Substitutions in a nanobody directed against a Campylobacter lanienae integrase

The target is a tyrosine-type recombinase/integrase from Campylobacter lanienae, possibly a single domain of it.

Target sequence: MDNKLDLSTKRAIYLQILCVNRPINTASAKWSDIDLENKIWTIPANQMKTKSAHEITLSSYAFKILKEQHMFKIIDSPFVFPALNANGHLHRDTISKAIRNLGG

Starting nanobody, numbered sequentially along the chain: QVQLQESGGGLVQPGGSLRLSCAASGSTDGLIRMGWYRQTPGNQRELVATINRYGIARYADSLKGRFTISRENAENTVYLQMNSLKPEDTAIYYCKYKLAGLITPFVDYWGQGTQVTVSS

A model of the two together, with the target as the first chain:
């Protein structure tokens, strides 16, 4: 893991690896799609090829990452990984690039 | 703030049916899921069914096949269709909306409850 990445970005990369979904799903995740009580992350239908929402059961480690991300929220954003850009959330390319670098 | 109003309870004979409604007023931005719970005197509220904002439903195992939860997005309303009612279904039924919280992971809003009585 690149030591120069902030903790929020590191959490996004770890979550992506643990859940094995698309980088855009992780980068654009919203808190309203995270059910920490039931440990379920729902991917909206508009981000699925099947045109239906998909539920991911959170492992213990994925759950811990999301709890920590929520605990350390600095700004009031609907996004799990907010960013000061036009989209308001982390770019998927940040995640995709980090994963490629782990492979190479 | 969200305010919830249940309706549709009442007295019904065993084998009968009822449809409960829960209407929400106020902002439901950040809605995670909605649900129905029930409570008998001296007991904790027990889960009946939940449905998330995308329509994915979950049910208590003991009630599968008899109850159906559904929602209308445009009306901010959740329904519980109860069929083949039994005396043990007698309870106060509460709806709950769970929203994403700013400081806490979520905030729960409860309705006032509606009585369902199943008696021969």
């Amino acid at each position: 893991m690149d030591n120069k990445l902030d903790l929020s970005t590191k959490r996004a990369i770890y979550l992506q690896i643990l859940c094995v979904n698309r980088p855009i799903n992780t980068a654009s995740a919203k808190w309203s799609d995270i059910d920490l009580e039931n440990k379920i992350w729902t991917i909206p239908a508009n981000q699925m090829k099947t045109k239906s929402a998909h539920e991911i059961t959170l492992s213990s480690y994925a759950f811990k990452i999301l709890k920590e991300q929520h605990m350390f929220k600095i700004i009031d954003s609907p996004f799990v990984f907010p960013a000061l850009n036009a989209n308001g959330h982390l770019h998927r390319d940040t995640i995709s690039k980090a994963i490629r670098n782990l492979g190479g | 703030q969200v305010q919830l109003q249940e309706s549709g309870g009442g007295l019904v004979q065993p084998g009968g049916s009822l449809r409960l409604s829960c209407a929400a007023s106020g902002s439901t931005d950040g809605l995670i899921r909605m649900g129905w719970y029930r409570q008998t005197p001296g007991n904790q509220r027990e889960l009946v069914a939940t449905i998330n904002r995308y329509g994915i439903a979950r049910y208590a195992d003991s009630l599968k096949g008899r109850f159906t939860i559904s929602r209308e997005n445009a009306e901010n309303t959740v329904y519980l269709q109860m069929n083949s009612l039994k005396p043990e279904d007698t309870a106060i039924y509460y709806c709950k909306y769970k929203l994403a919280g700013l400081i806490t992971p979520f905030v729960d809003y409860w309705g006032q409850g509606t009585q369902v009585t199943v008696s021969s």

Every structure and outcome described here is a computational prediction, with no binding measured.

1. The predicted effect of Leu31Arg with Ile56Thr is highly unfavorable for binding. The binder's Leu31 only grazes target Ser32, while its Ile56, in CDR2, rests against target Ala53 and Glu55. The variant cannot be placed reliably, so the cost cannot be assigned to either the added charge or the reduced hydrophobic surface.

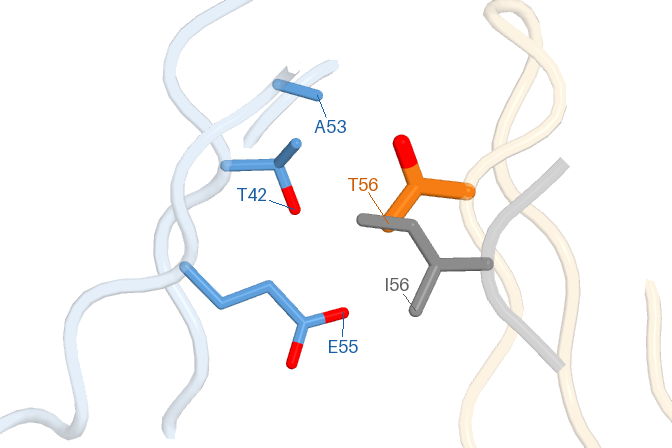
Ile56Thr near target Thr42, Ala53 and Glu55, with the old side chain gray, the new one orange and target residues blue. Throughout, dashed lines are the polar contacts of just the one model drawn; the text goes by what most predictions agree on, which may be fewer bonds.

2. The Ile32Arg, Lys98Gln variant appears, in the model, to bind far more weakly than the working design, and has no dependable pose. The binder gives up an isoleucine packed against target Ser32 and Asp35 and a lysine paired with target Glu37. Either change could be responsible.

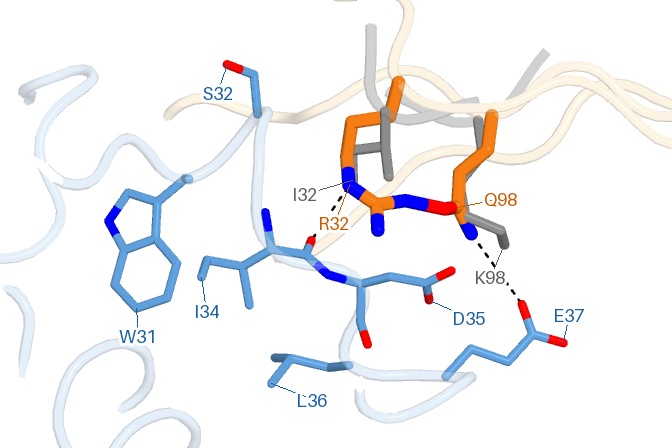
Ile32Arg and Lys98Gln near target Ser32, Asp35 and Glu37.

3. With Gly30Phe and Tyr54Thr, much predicted affinity is lost, along with any clear binding position. The binder's Gly30 hardly meets target Ser32, but its Tyr54 hydrogen-bonds to target Asp33 and lies against that residue, Thr42, Pro44 and Ala53. Threonine probably cannot span this surface, although the phenylalanine may also interfere.

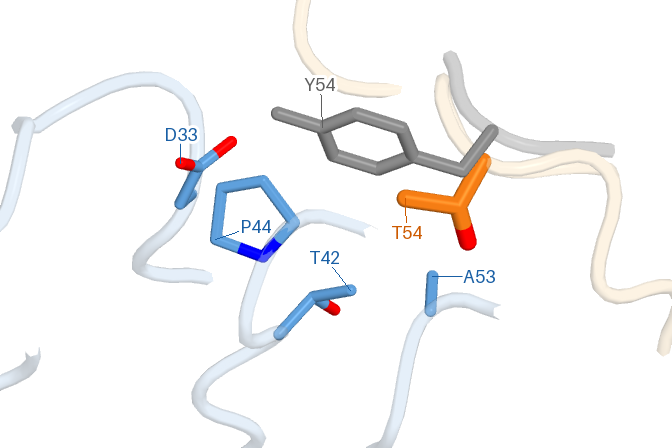
Tyr54Thr, laid onto the earlier design's pose, near target Asp33, Thr42, Pro44 and Ala53.

4. Tyr54Arg alone is computed to underperform the working design by a wide margin, again without a credible pose. Arginine could in principle pair with target Asp33, but it lacks the aromatic ring that covers target Thr42, Pro44 and Ala53. Charge complementarity appears insufficient here.

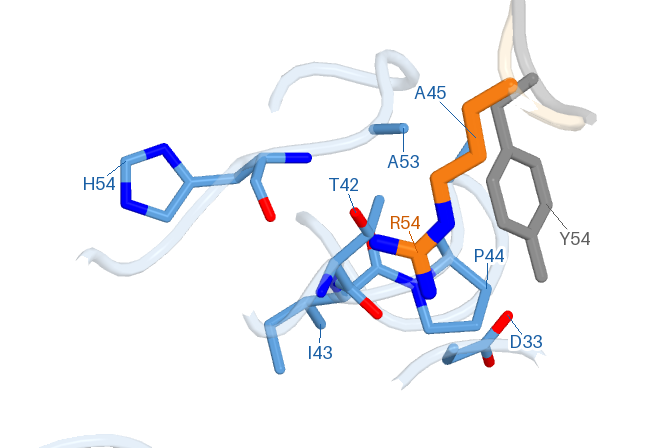
Tyr54Arg, laid onto the earlier design's pose, near target Asp33, Thr42, Pro44 and Ala53.

5. The binder bearing Arg33Lys and Arg53Lys is predicted to outperform the working design, and replaces it. Its Lys33 keeps the salt bridges to target Asp35 and Glu37 and adds packing on Asp35. Its Lys53 retains the hydrogen bond to target Ser32, packs there, and gains a salt bridge to target Asp33. The slimmer lysines may fit this acidic patch better, though their contributions are not separated.

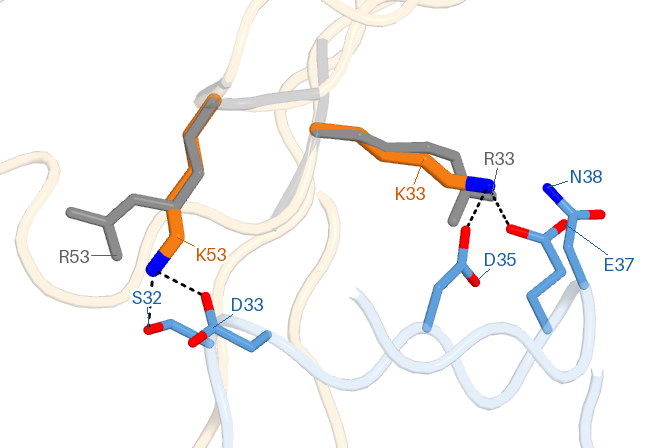
Arg33Lys and Arg53Lys near target Ser32, Asp33, Asp35 and Glu37.

6. The computed effect of Arg58His with Leu102Lys is favorable for binding, and both are carried forward. In CDR3, the binder's Lys102 lies against target Asp76 as leucine did, but adds a salt bridge, a plausible source of the gain. Its His58 exchanges arginine's salt bridge to target Glu55 for a hydrogen bond. Meanwhile, binder Asn52 gains a hydrogen bond to target Thr42, and binder Lys33 loses its pairing with target Glu37.

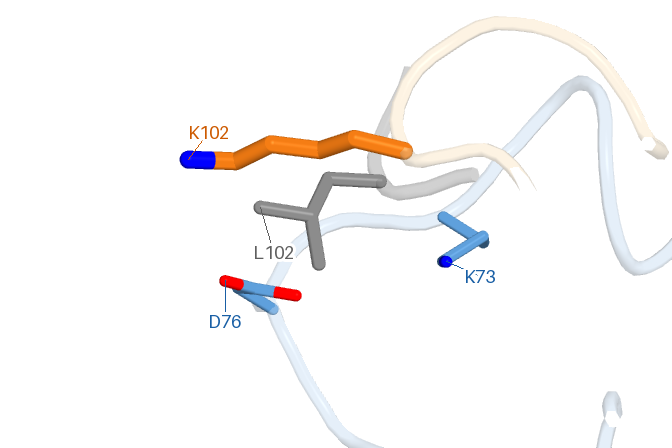
Leu102Lys near target Lys73 and Asp76.

7. The Asn52Tyr, Lys98Val variant is expected to bind about as strongly as the working design, and is not adopted. The binder's Tyr52 trades the hydrogen bond to target Thr42 for bonds to Asp35 and Asn38, and packs on Asp35, Ile40 and Thr42. Its Val98 makes no stable contact, leaving target Glu37 to pair again with binder Lys33. Gains and losses may cancel.

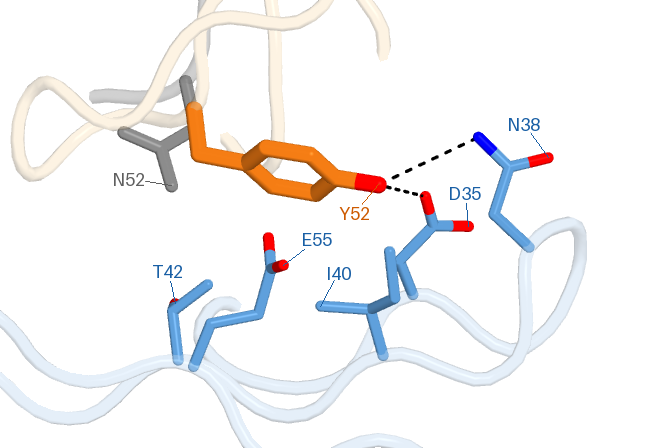
Asn52Tyr near target Asp35, Asn38, Ile40 and Thr42.

8. As a result of Tyr54Ile and Thr104Pro, modelled affinity falls sharply and no reliable pose remains. Isoleucine cannot reproduce the tyrosine's hydrogen bond to target Asp33. Proline constrains the binder's CDR3 and has no amide hydrogen, which could disturb the backbone hydrogen bond from position 104 to target His70.

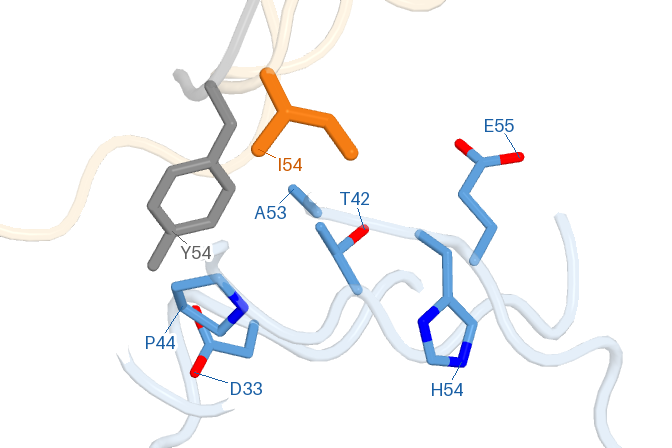
Tyr54Ile near target Asp33, Thr42, Pro44 and Ala53.

9. Lys98Leu ranks above the working design in predicted binding and is retained. The binder's Leu98 packs against target Glu37 in place of the former salt bridge, while its Lys33 and Lys96 now pair with that glutamate. Removing a lysine may relieve crowding among positive charges, and leucine keeps a contact that the shorter valine of trial 7 does not make.

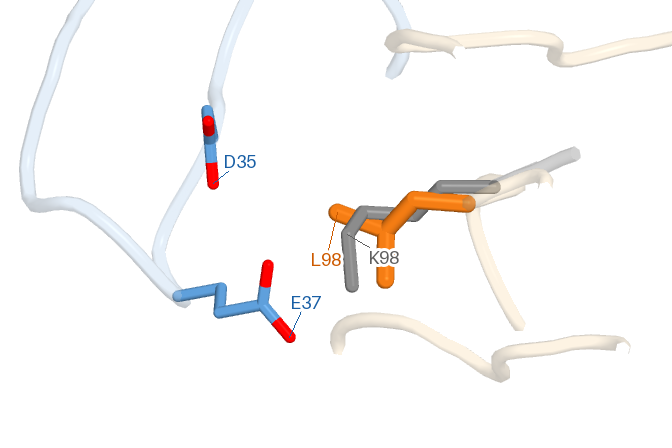
Lys98Leu near target Asp35 and Glu37.

10. The binder bearing Ile56His and Ala100His is predicted to underperform the working design. Its His56 keeps the packing on target Ala53 and Glu55 and adds hydrogen bonds to Glu55 and the Ala53 backbone. Its His100 still touches target Trp31, and also packs on and hydrogen-bonds to His70. However, binder Gly101 loses its backbone bond to target His70, and binder Lys53 and His58 lose packing on target Ser32 and Glu55, respectively. The larger polar rings may displace their neighbors.

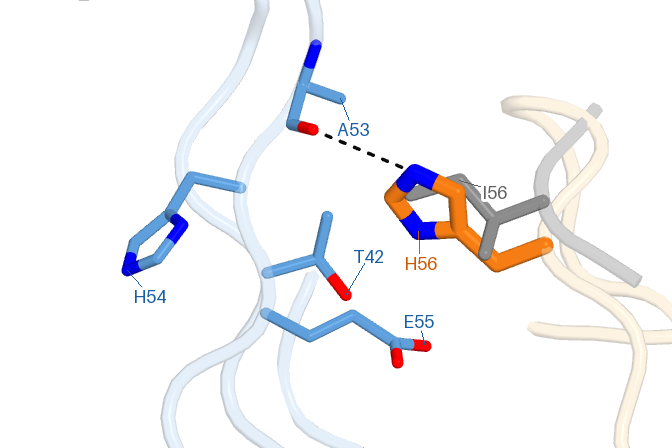
Ile56His near target Thr42, Ala53 and Glu55.

11. Thr104Ser is predicted to be neutral for binding, so threonine stays. Either residue at this binder position hydrogen-bonds to target His70 through its backbone, which suggests that threonine's methyl group contributes little.

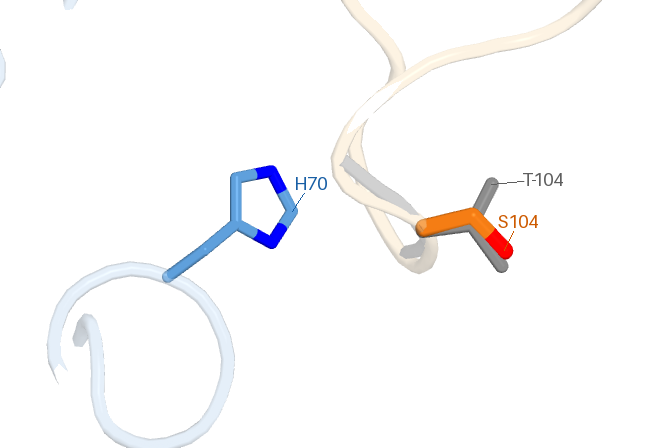
Thr104Ser near target His70.

12. It seems from the prediction that the Ile32Tyr, Ile103Leu variant binds much less strongly than the working design, with no trustworthy pose. The binder's Ile103 only brushes target His70, whereas its Ile32 sits against target Ser32 and Asp35. An oversized ring in CDR1 is the likelier cause, though it is not tested alone.

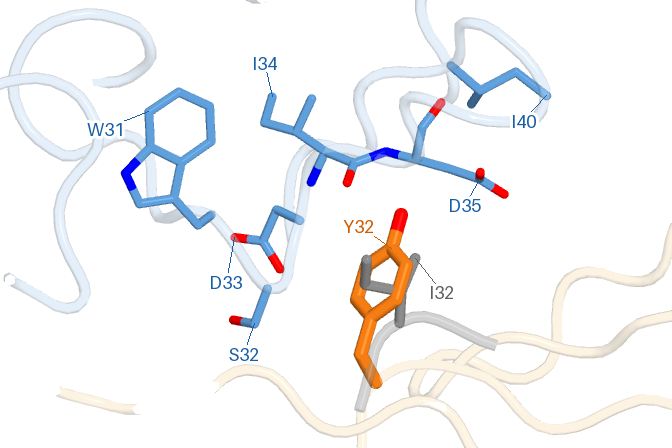
Ile32Tyr near target Trp31, Ser32 and Asp35.

13. With Ile32Val, predicted affinity is lost. The binder's Val32 still packs on target Ser32 and Asp35, so local contacts do not explain the decline. In CDR3, Gly101, Lys102 and Pro105 lose their respective hydrogen bond, salt bridge and packing with target His70, Asp76 and Leu36, despite new contacts to target Lys73 and Trp31. The smaller side chain may alter how the whole nanobody sits.

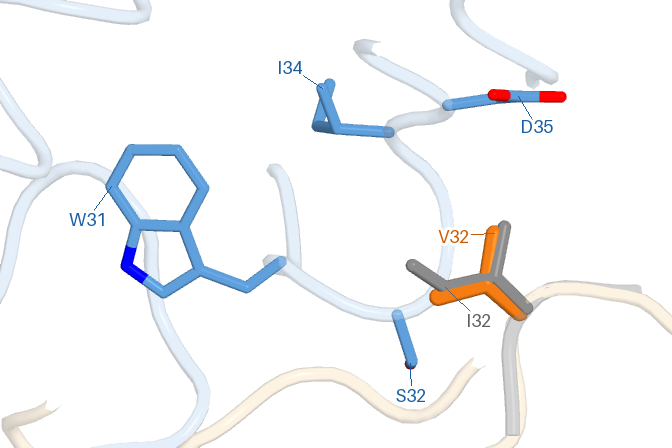
Ile32Val near target Ser32 and Asp35.

14. Tyr54Gln falls far below the working design in computed binding and yields no convincing pose. Glutamine could donate a hydrogen bond to target Asp33, but offers little flat surface to target Thr42, Pro44 and Ala53. As with arginine, this points to the importance of the ring.

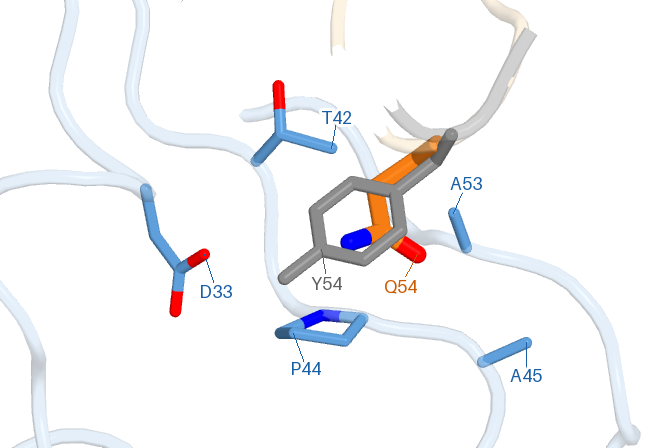
Tyr54Gln near target Asp33, Thr42, Pro44 and Ala53.

15. The binder bearing Ile32Phe and Ile103Leu is predicted to perform far worse than the working design, and its position is uncertain. The resemblance to trial 12 suggests that bulk beside target Ser32 and Asp35 matters more than the tyrosine hydroxyl. Both trials share Ile103Leu, however, so that substitution cannot be excluded.

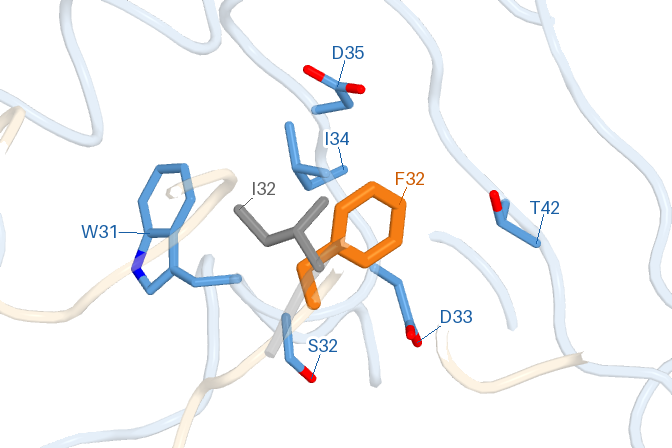
Ile32Phe near target Trp31, Ser32 and Asp35.

16. The modelled effect of Leu98Pro with Phe106Tyr is strongly unfavorable for binding. The binder's Tyr106 keeps the packing on target Leu36 and Glu37, extends it to Asp35, and hydrogen-bonds to Asp35 and the backbone of Leu36 and Glu37. Its Pro98 loses contact with target Glu37, and its Asn52 no longer bonds to target Thr42. Proline may distort the base of CDR3, but neither substitution is isolated.

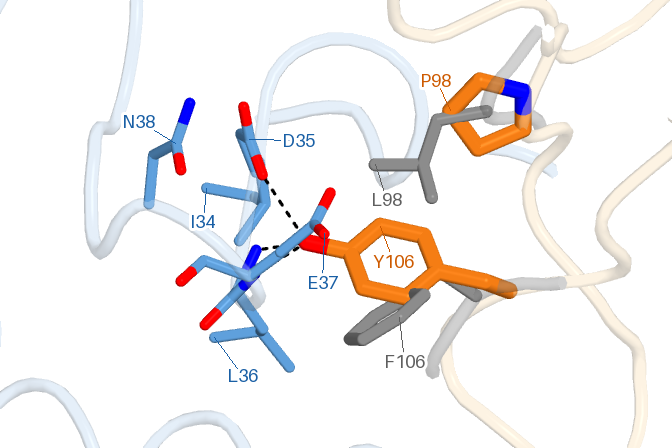
Leu98Pro and Phe106Tyr near target Asp35, Leu36 and Glu37.

The best design is therefore that of trial 9, carrying Arg33Lys, Arg53Lys, Arg58His, Lys98Leu and Leu102Lys. It is predicted to bind far better than the starting nanobody, with a confidently modelled interface.

Final sequence: QVQLQESGGGLVQPGGSLRLSCAASGSTDGLIKMGWYRQTPGNQRELVATINKYGIAHYADSLKGRFTISRENAENTVYLQMNSLKPEDTAIYYCKYLLAGKITPFVDYWGQGTQVTVSS

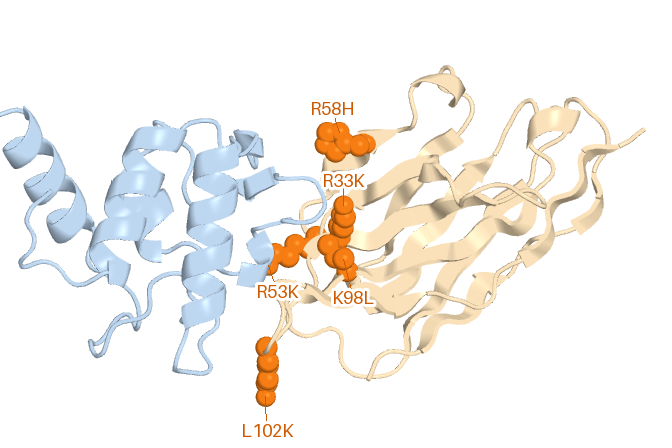
The final complex, with the target pale blue, the binder pale orange and side chains that differ from the start as orange spheres.

Against this largely acidic surface, the predictions favor lysines at binder positions 33, 53, 96 and 102, facing target Asp35, Asp33, Glu37 and Asp76, and histidine at 58 beside target Glu55. Positive charge does not help everywhere: at binder position 98, leucine is preferred to lysine against target Glu37.

Shape appears equally important. The predictions favor tyrosine at binder position 54, covering target Asp33, Thr42, Pro44 and Ala53, and isoleucine at 32, against target Ser32 and Asp35. The best design also keeps Ile56 on target Ala53, Ala100 on target Trp31, Pro105 and Phe106 on target Leu36, and backbone hydrogen bonds from Gly101 and Thr104 to target His70, with serine tolerated at 104.

The predictions disfavor replacing binder Tyr54 or shrinking Ile32. On the weaker evidence of paired substitutions, they also disfavor bulky residues at 32, histidines at 56 and 100 together, and proline at 98 or 104, and they suggest that extra hydrogen bonds help little when established contacts are lost.